Nanobody design against a DUF493 domain-containing protein

The target is a DUF493 domain-containing protein from Gammaproteobacteria.

Target sequence: MSNDTLLEFPCEFPIKMMGKDTDEFHATARALVEKHTGPLDDTRIQTAQSRNGRFVSITVTVEAVSQQQLDAIYTDVSAHEAVLMAL

Starting nanobody, numbered sequentially along the chain: QVQLVESGGGSVQPGESLRLSCQASGRDFWIVTMAWYRQAPGKQRELVARIEGYYRTSYGDSAWGRFTISRDNTRNTVYLQMTSLNVEDTAVYYCNGRAKDIDDLPEEYEYWGRGTQVTVSS

Folding the sequences together gives this model.
């Protein structure tokens, strides 16, 4: 009940991750999503720095094909120590 | 720094539908959770619906089966679609948001809108 979704698949879905602004995090954020989607082109990835420049948000927009796919991505993303926050 | 603004309230007859909207605005905050609460005259404020992230929803007992919360995947706007309204649904409906400031983690802050009145009467 509490985890029911109103999404209609397939859909364009923005997966937003926050971490320290390092090459490692940029590579990790992309890899975590690509594990479940396959290769993504660079146009699907947007980045923005925090006000103080200490952190970066990375938004990976995917064509999500199922709730199960999204749940799997978020499980991996939320478990990774480099990902400080995810939406 | 986050501002929540509700809209879509009004007067309707029993059995009708209404859609509430809540627009979140602000810079450098991540809105982690959005929710609707309501408060009827003489009653305590109660949870109506909550959405965590972009798709994980939960509902209070009074809303189950009749109301649907959703969030716009491309912006910080949350909706409450209300159907089969009855007089017991008359209340001020409040938007609630929980947000994290990226540069102040792990702190999470709570924000409330001013509320929008929903009146169901024949």
């Amino acid at each position: 009940m509490s985890n029911d979704t109103l999404l209609e698949f397939p859909c364009e879905f923005p997966i937003k991750m926050m971490g320290k602004d390092t090459d490692e995090f940029h590579a990790t954020a992309r890899a975590l999503v690509e594990k479940h989607t396959g290769p993504l082109d660079d146009t699907r990835i947007q980045t923005a720095q925090s006000r103080n420049g200490r952190f970066v948000s990375i938004t990976v927009t995917v064509e999500a094909v199922s709730q199960q796919q999204l749940d799997a991505i978020y499980t991996d993303v939320s478990a990774h120590e480099a990902v400080l926050m995810a939406l | 720094q986050v501002q929540l603004v509700e809209s879509g309230g009004g007067s309707v007859q029993p059995g009708e539908s209404l859609r509430l909207s809540c627009q979140a605005s602000g810079r450098d905050f991540w809105i982690v959770t959005m929710a609707w609460y309501r408060q009827a005259p003489g009653k305590q404020r109660e949870l109506v619906a909550r959405i965590e992230g972009y798709y994980r929803t939960s509902y209070g007992d009074s809303a189950w089966g009749r109301f649907t919360i959703s969030r716009d995947n491309t912006r910080n706007t949350v909706y409450l679609q209300m159907t089969s309204l009855n007089v017991e649904d008359t209340a001020v409906y409040y938007c609630n948001g929980r947000a994290k400031d990226i540069d102040d983690l792990p702190e999470e802050y709570e924000y409330w809108g001013r509320g929008t009145q929903v009146t169901v009467s024949s």

All structures and binding effects here are computed rather than measured, and they may be mistaken.

1. The first variant carries I31F in CDR1 and D103E in CDR3, and the predicted result is a large gain in binding over the starting design. The start has no reliable placement on the target, whereas this variant does. Binder E103 lies against target loop residues R51, N52 and F55, hydrogen-bonds to S50 and N52, and forms a salt bridge with target R54. Binder F31 only grazes target L87. Glutamate's extra methylene plausibly brings the acid within reach of its partners, though the two edits are not separated. Both are carried forward.

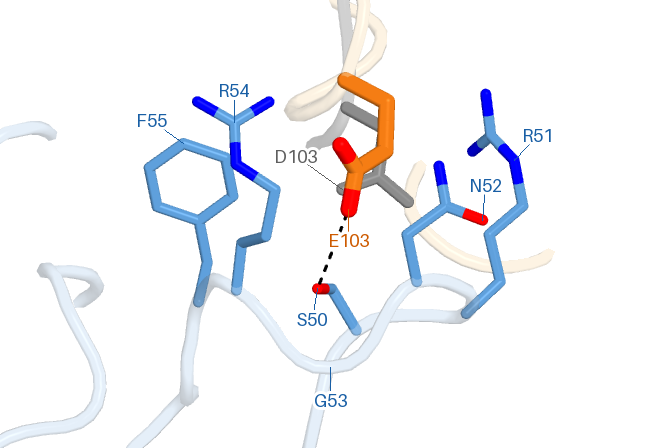
D103E beside target S50 to F55, with the old side chain in gray, the new one in orange and target residues in blue. Throughout, dashed lines are the polar contacts of just the one model drawn; the text follows the consensus of the predictions, so the two can differ.

2. The predicted affinity conferred by W30I, F31P and E103D falls far below that of the best design so far, and the complex no longer models reliably. Binder W30 in CDR1 normally spreads across target strand residues K16 to M18 and M85 to L87, a surface that isoleucine is probably too small to cover. Proline also constrains the neighboring backbone, and aspartate shortens the acid at 103.

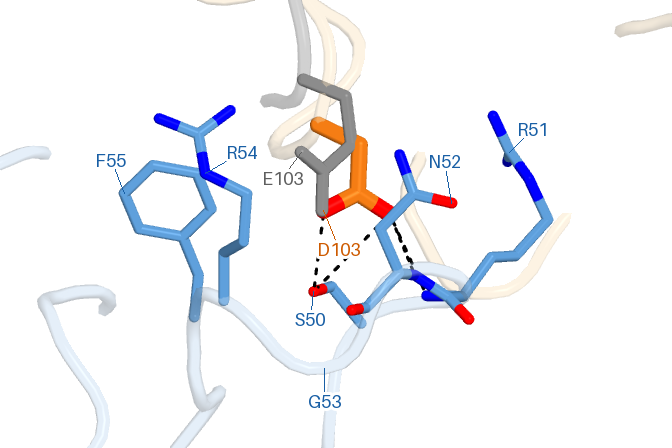
E103D beside target S50 to F55.

3. With Y54E and T57I in CDR2 and K100P in CDR3, the binder is predicted to underperform the best design so far by a wide margin. No dependable pose emerges. Binder Y54 rests against target F13, L70 and Y74 and hydrogen-bonds to helix residue D71, which a glutamate could repel. The other edits remove the hydroxyl of binder T57, which bonds to the target D4 backbone, and the lysine chain lying against target M85.

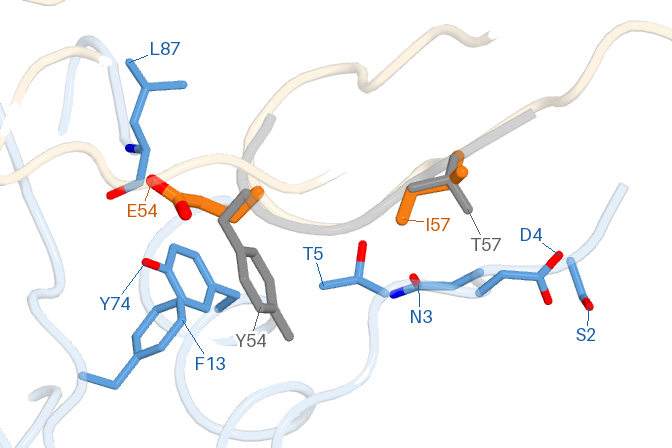
Y54E and T57I, laid onto the earlier design's pose, near target S2 to T5, F13, Y74 and L87.

4. Binding is evaluated for Y55H, R56K and I102M, which together help it in the prediction. Binder I102 touches target M18, S50 and M85. The longer, flexible methionine keeps M18 and S50 and exchanges M85 for target F55, V56 and S57, while binder E103 adds a hydrogen bond to the target N52 backbone. In CDR2, H55 gives up the tyrosine's bond to target N3 and makes only light contact, and K56 has no lasting partner. A better CDR3 fit is a reasonable inference, and all three edits are kept.

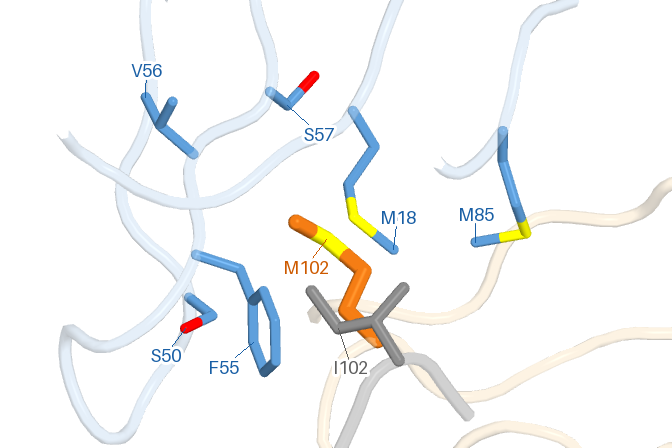
I102M among target M18, S50, F55, V56, S57 and M85.

5. For G53Y, Y54R and L105T, the computed result is a large gain in binding over the best design so far. Glycine 53 hardly reaches target L87, but tyrosine fills the space among target F13, P14, K16 and L87 and hydrogen-bonds to the P14 backbone. Binder R54 retains the contacts with target F13 and Y74 and replaces a hydrogen bond to D71 with a salt bridge. Binder T105 touches target M18 and M85, as leucine did. Added packing and charge pairing probably both contribute, despite CDR3 losing contact with target F55. These three edits join the design.

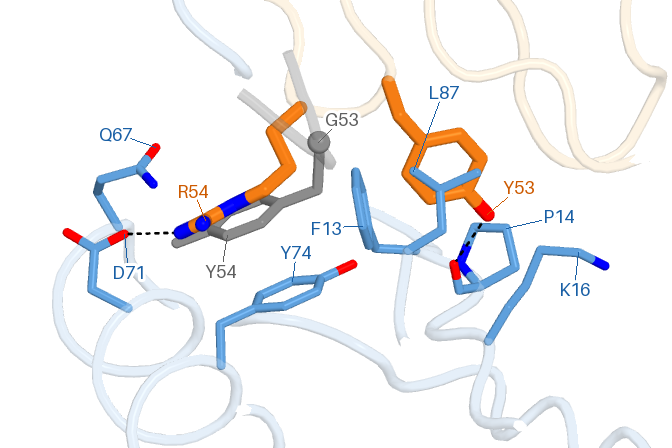
Y54R and G53Y beside target F13, P14, K16, Q67, D71, Y74 and L87.

6. The modelled affinity conferred by R54K, T57I and Y59L, all in CDR2, trails that of the best design so far by a long way. The binder has no clear placement. Lysine preserves the charge facing target D71 but lacks arginine's flat guanidinium group, which may suit the neighboring aromatic rings. Binder T57 and Y59 only brush the target's N-terminus, yet their replacement may also matter.

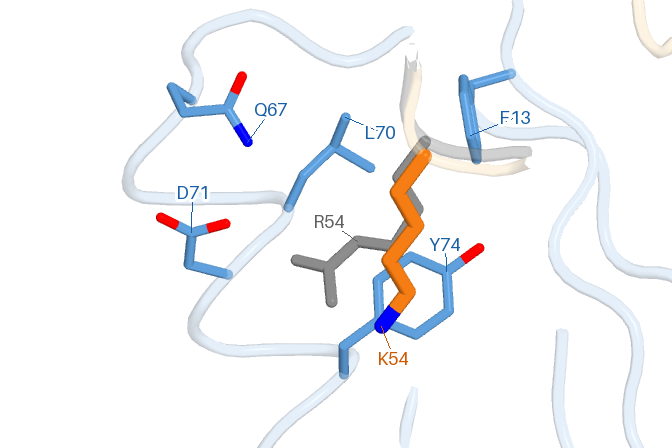
R54K, laid onto the earlier design's pose, near target F13, Q67, L70, D71 and Y74.

7. With D28I, Y53W and D101Y in place, the binder is expected to bind far more weakly than the best design so far, and its position becomes uncertain. Binder D28 in CDR1 and D101 in CDR3 each form a salt bridge with target R51, and neither replacement can do so. Tryptophan at 53 is bulkier than tyrosine and lacks its hydroxyl, so it may fit poorly beside target P14.

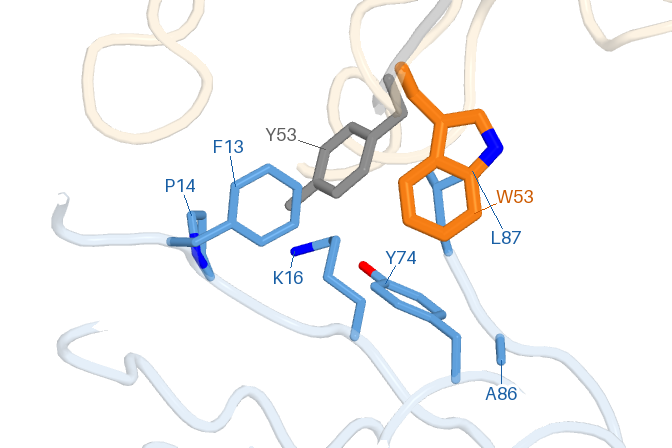
Y53W, laid onto the earlier design's pose, near target F13, P14, K16, Y74, A86 and L87.

8. Binding is evaluated for Y53G and E103D, which are predicted to hurt it severely. Both restore starting residues and, like the start, this variant finds no convincing pose. Glycine would empty the space beside target F13 and P14, while aspartate may fall short of target R54.

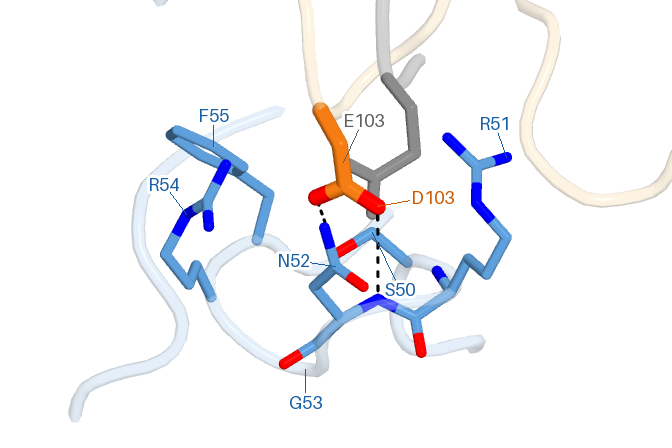
E103D with target loop residues S50 to F55.

9. For K56D, T57D and E103D, the predicted result is a large loss of binding relative to the best design so far. Here a pose survives. Binder D103 still hydrogen-bonds to target S50 and the loop backbone, but the salt bridge with target R54 disappears, which supports the idea that length matters. Binder D57 picks up target L6, and Y53 loses its packing against target P14. The new CDR2 acids may also be unwelcome near target D4.

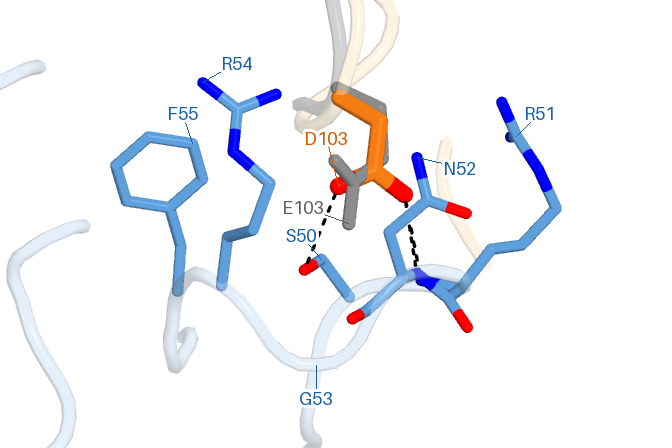
E103D next to target S50, R51, N52, G53, R54 and F55.

10. The affinity computed for R27K, T57N and D101I is far lower than that of the best design so far. Binder N57 gains hydrogen bonds to the backbone of target N3 and D4. However, binder positions 27 and 101 both lose target R51, and D28 loses its bond to that residue's backbone. New bonds to the N-terminus seem not to compensate for a loosened hold on this loop.

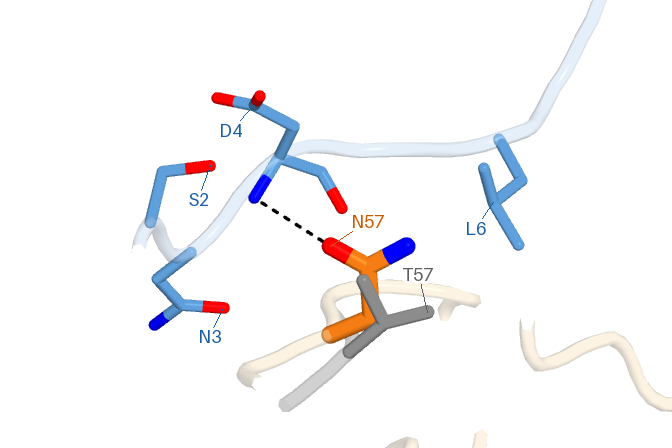
T57N beside target S2, N3, D4 and L6.

11. With Y53M and K100S in place, the binder is predicted to fall well short of the best design so far, and no stable placement is found. Methionine offers neither the ring that fits between target F13, K16 and L87 nor a hydroxyl for the P14 backbone. Serine is probably too short to replace the lysine against target M85.

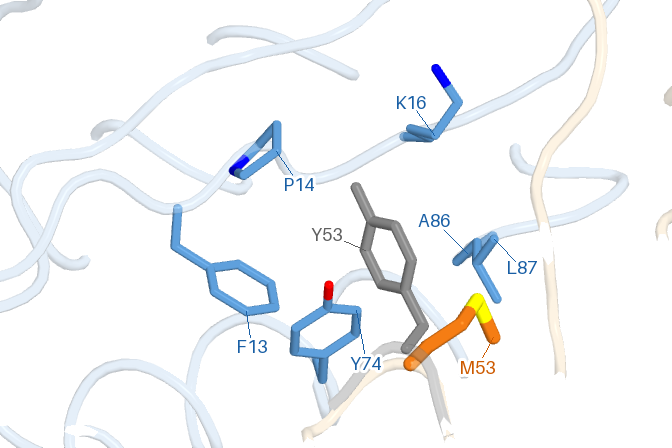
Y53M, laid onto the earlier design's pose, near target F13, P14, K16, Y74, A86 and L87.

12. Binding is evaluated for D28N, F31Y and T57A, which sharply reduce it in the model and leave the pose unresolved. Asparagine resembles binder D28 in shape but lacks the charge that pairs with target R51, which suggests one cause. Binder F31 and T57 make only slight contact, so the contacts say little about their share.

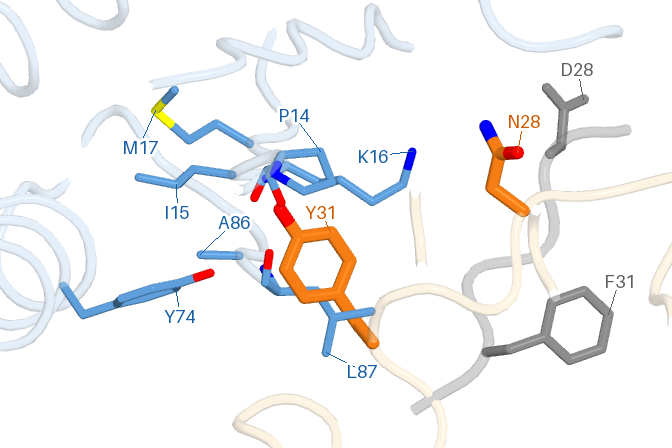
D28N and F31Y, laid onto the earlier design's pose, with target P14 to M17, Y74, A86 and L87.

13. For R54H, K100I and E103K, predicted binding shows a large loss relative to the best design so far, without a trustworthy pose. Histidine, shorter and mostly neutral, is unlikely to keep the salt bridge to target D71. Lysine at 103 would bring positive charge toward target R51 and R54, and branched isoleucine may meet target M85 differently from K100.

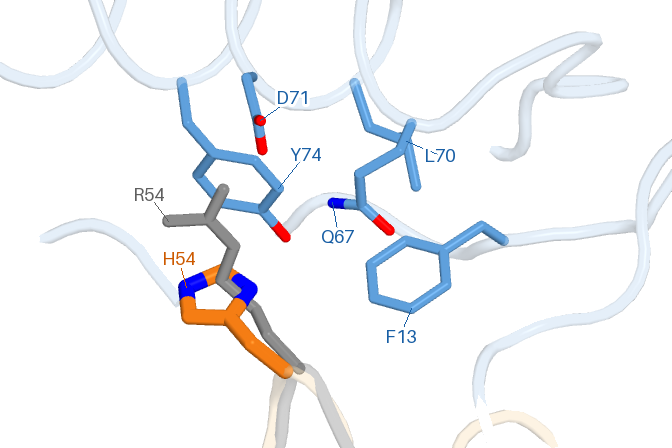
R54H, laid onto the earlier design's pose, near target F13, Q67, L70, D71 and Y74.

14. The affinity expected from V32R and E103Q lags far behind that of the best design so far. Binder R32 in CDR1 touches target L87, as valine does. Q103, however, loses the glutamate's hydrogen bonds and salt bridge and merely skims target R51, while binder R27 and D28 also lose contacts with that loop. Glutamine has glutamate's length, so charge appears to matter too.

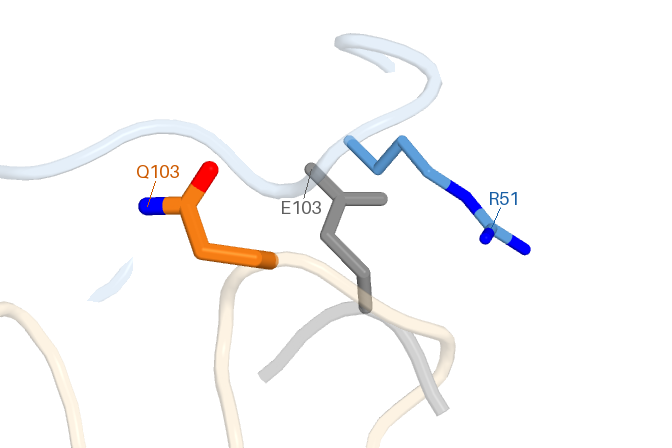
E103Q near target R51, with the old binder laid onto the new pose.

15. With R27E, Y53L and Y59S in place, the binder appears in the prediction to be much weaker than the best design so far. It cannot be placed with any certainty. Leucine at 53 remains hydrophobic but gives up the ring and hydroxyl that engage target F13 and P14. Glutamate at 27 might seem suited to target R51, but any benefit is hidden in this combination, which also trims binder Y59 near the target's N-terminus.

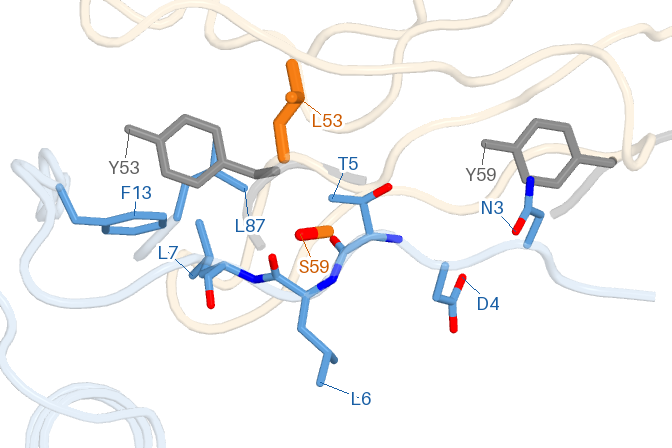
Y53L and Y59S, laid onto the earlier design's pose, with target N3 to L7, F13 and L87.

16. Binding is evaluated for D28Q, W30Y and Y53M, which are predicted to damage it heavily, again with no clear pose. Glutamine cannot form a salt bridge with target R51. Tyrosine probably covers less of target M18, M85 and L87 than tryptophan does, and methionine forfeits the hydrogen bond to target P14. Any of these could account for the loss.

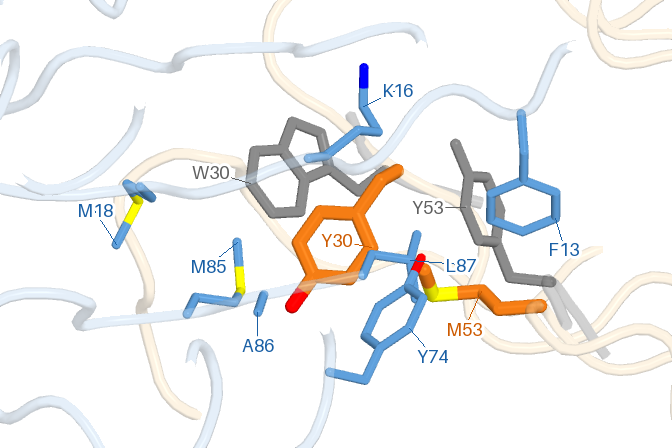
W30Y and Y53M, laid onto the earlier design's pose, near target F13, K16, M18, Y74 and M85 to L87.

17. For R54G, H55L and E103R, the modelled result is a large drop in binding from the best design so far. Binder G54 bonds through its backbone to target Q67 but loses F13, Y74 and D71, although binder L55 now reaches target F13 as well as L7. Binder R103 sits close to target R51, so a likely repulsion replaces the glutamate's network of bonds.

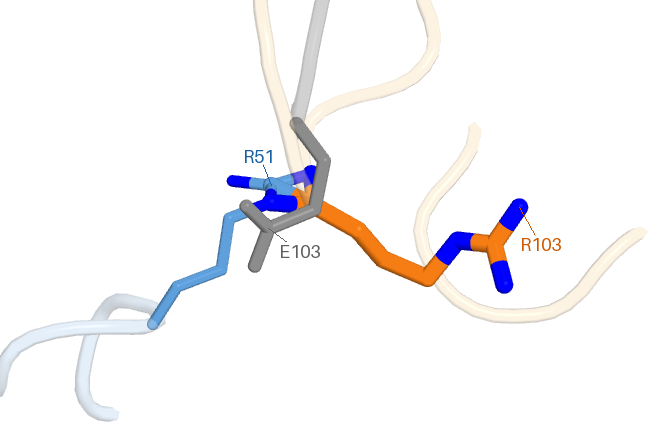
E103R near target R51, with the old binder laid onto the new pose.

18. The predicted affinity conferred by V32T, Y59F and D101P is far below that of the best design so far. Binder T32 keeps target L87, and F59 stays in light contact with the target's N-terminus. P101 loses the salt bridge to target R51, while binder M102 loses target M18 and E103 loses target S50. Proline may therefore reshape CDR3 as well as remove a charge.

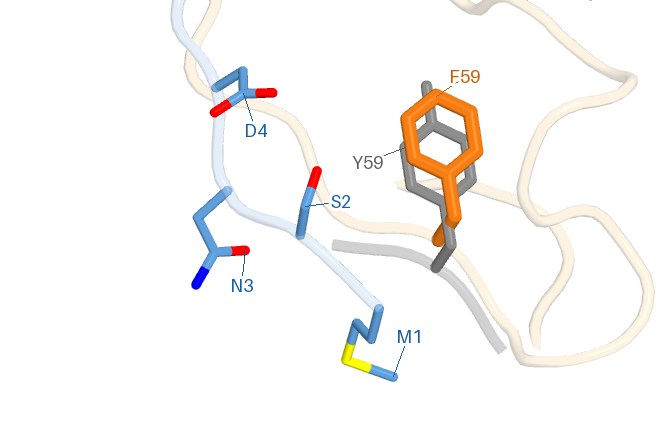
Y59F beside target M1 to D4.

The best design overall is variant 5, which combines I31F, G53Y, Y54R, Y55H, R56K, I102M, D103E and L105T. It has a confidently modelled interface and is predicted to bind far better than the start.

Final sequence: QVQLVESGGGSVQPGESLRLSCQASGRDFWFVTMAWYRQAPGKQRELVARIEYRHKTSYGDSAWGRFTISRDNTRNTVYLQMTSLNVEDTAVYYCNGRAKDMEDTPEEYEYWGRGTQVTVSS

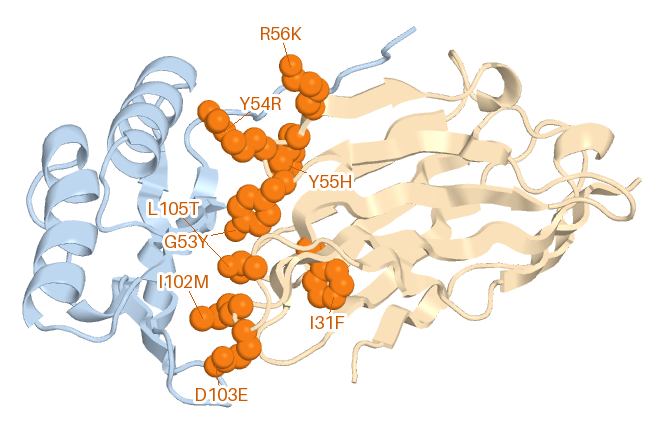
The final complex, with the target in pale blue, the binder in pale orange and side chains that differ from the start as orange spheres.

Because every variant combines edits, the preferences at single positions are inferences. At the target loop from S50 to R54, the predictions favor acidic partners: binder D28 and D101 for target R51, and E103, with both its length and its charge, for target R54. On the target strands around M18, M85 and L87, they favor the broad ring of binder W30, supported by V32, K100, M102 and T105. Beside target F13 and P14 they favor tyrosine at binder 53, with arginine at 54 reaching target Y74 and D71.

The predictions disfavor neutralizing the binder's acids, placing a positive charge at 103, shrinking W30, replacing Y53 or R54 even with similar residues, and putting proline at 31, 100 or 101. They also give no support for trading these central contacts for extra bonds to the target's N-terminus.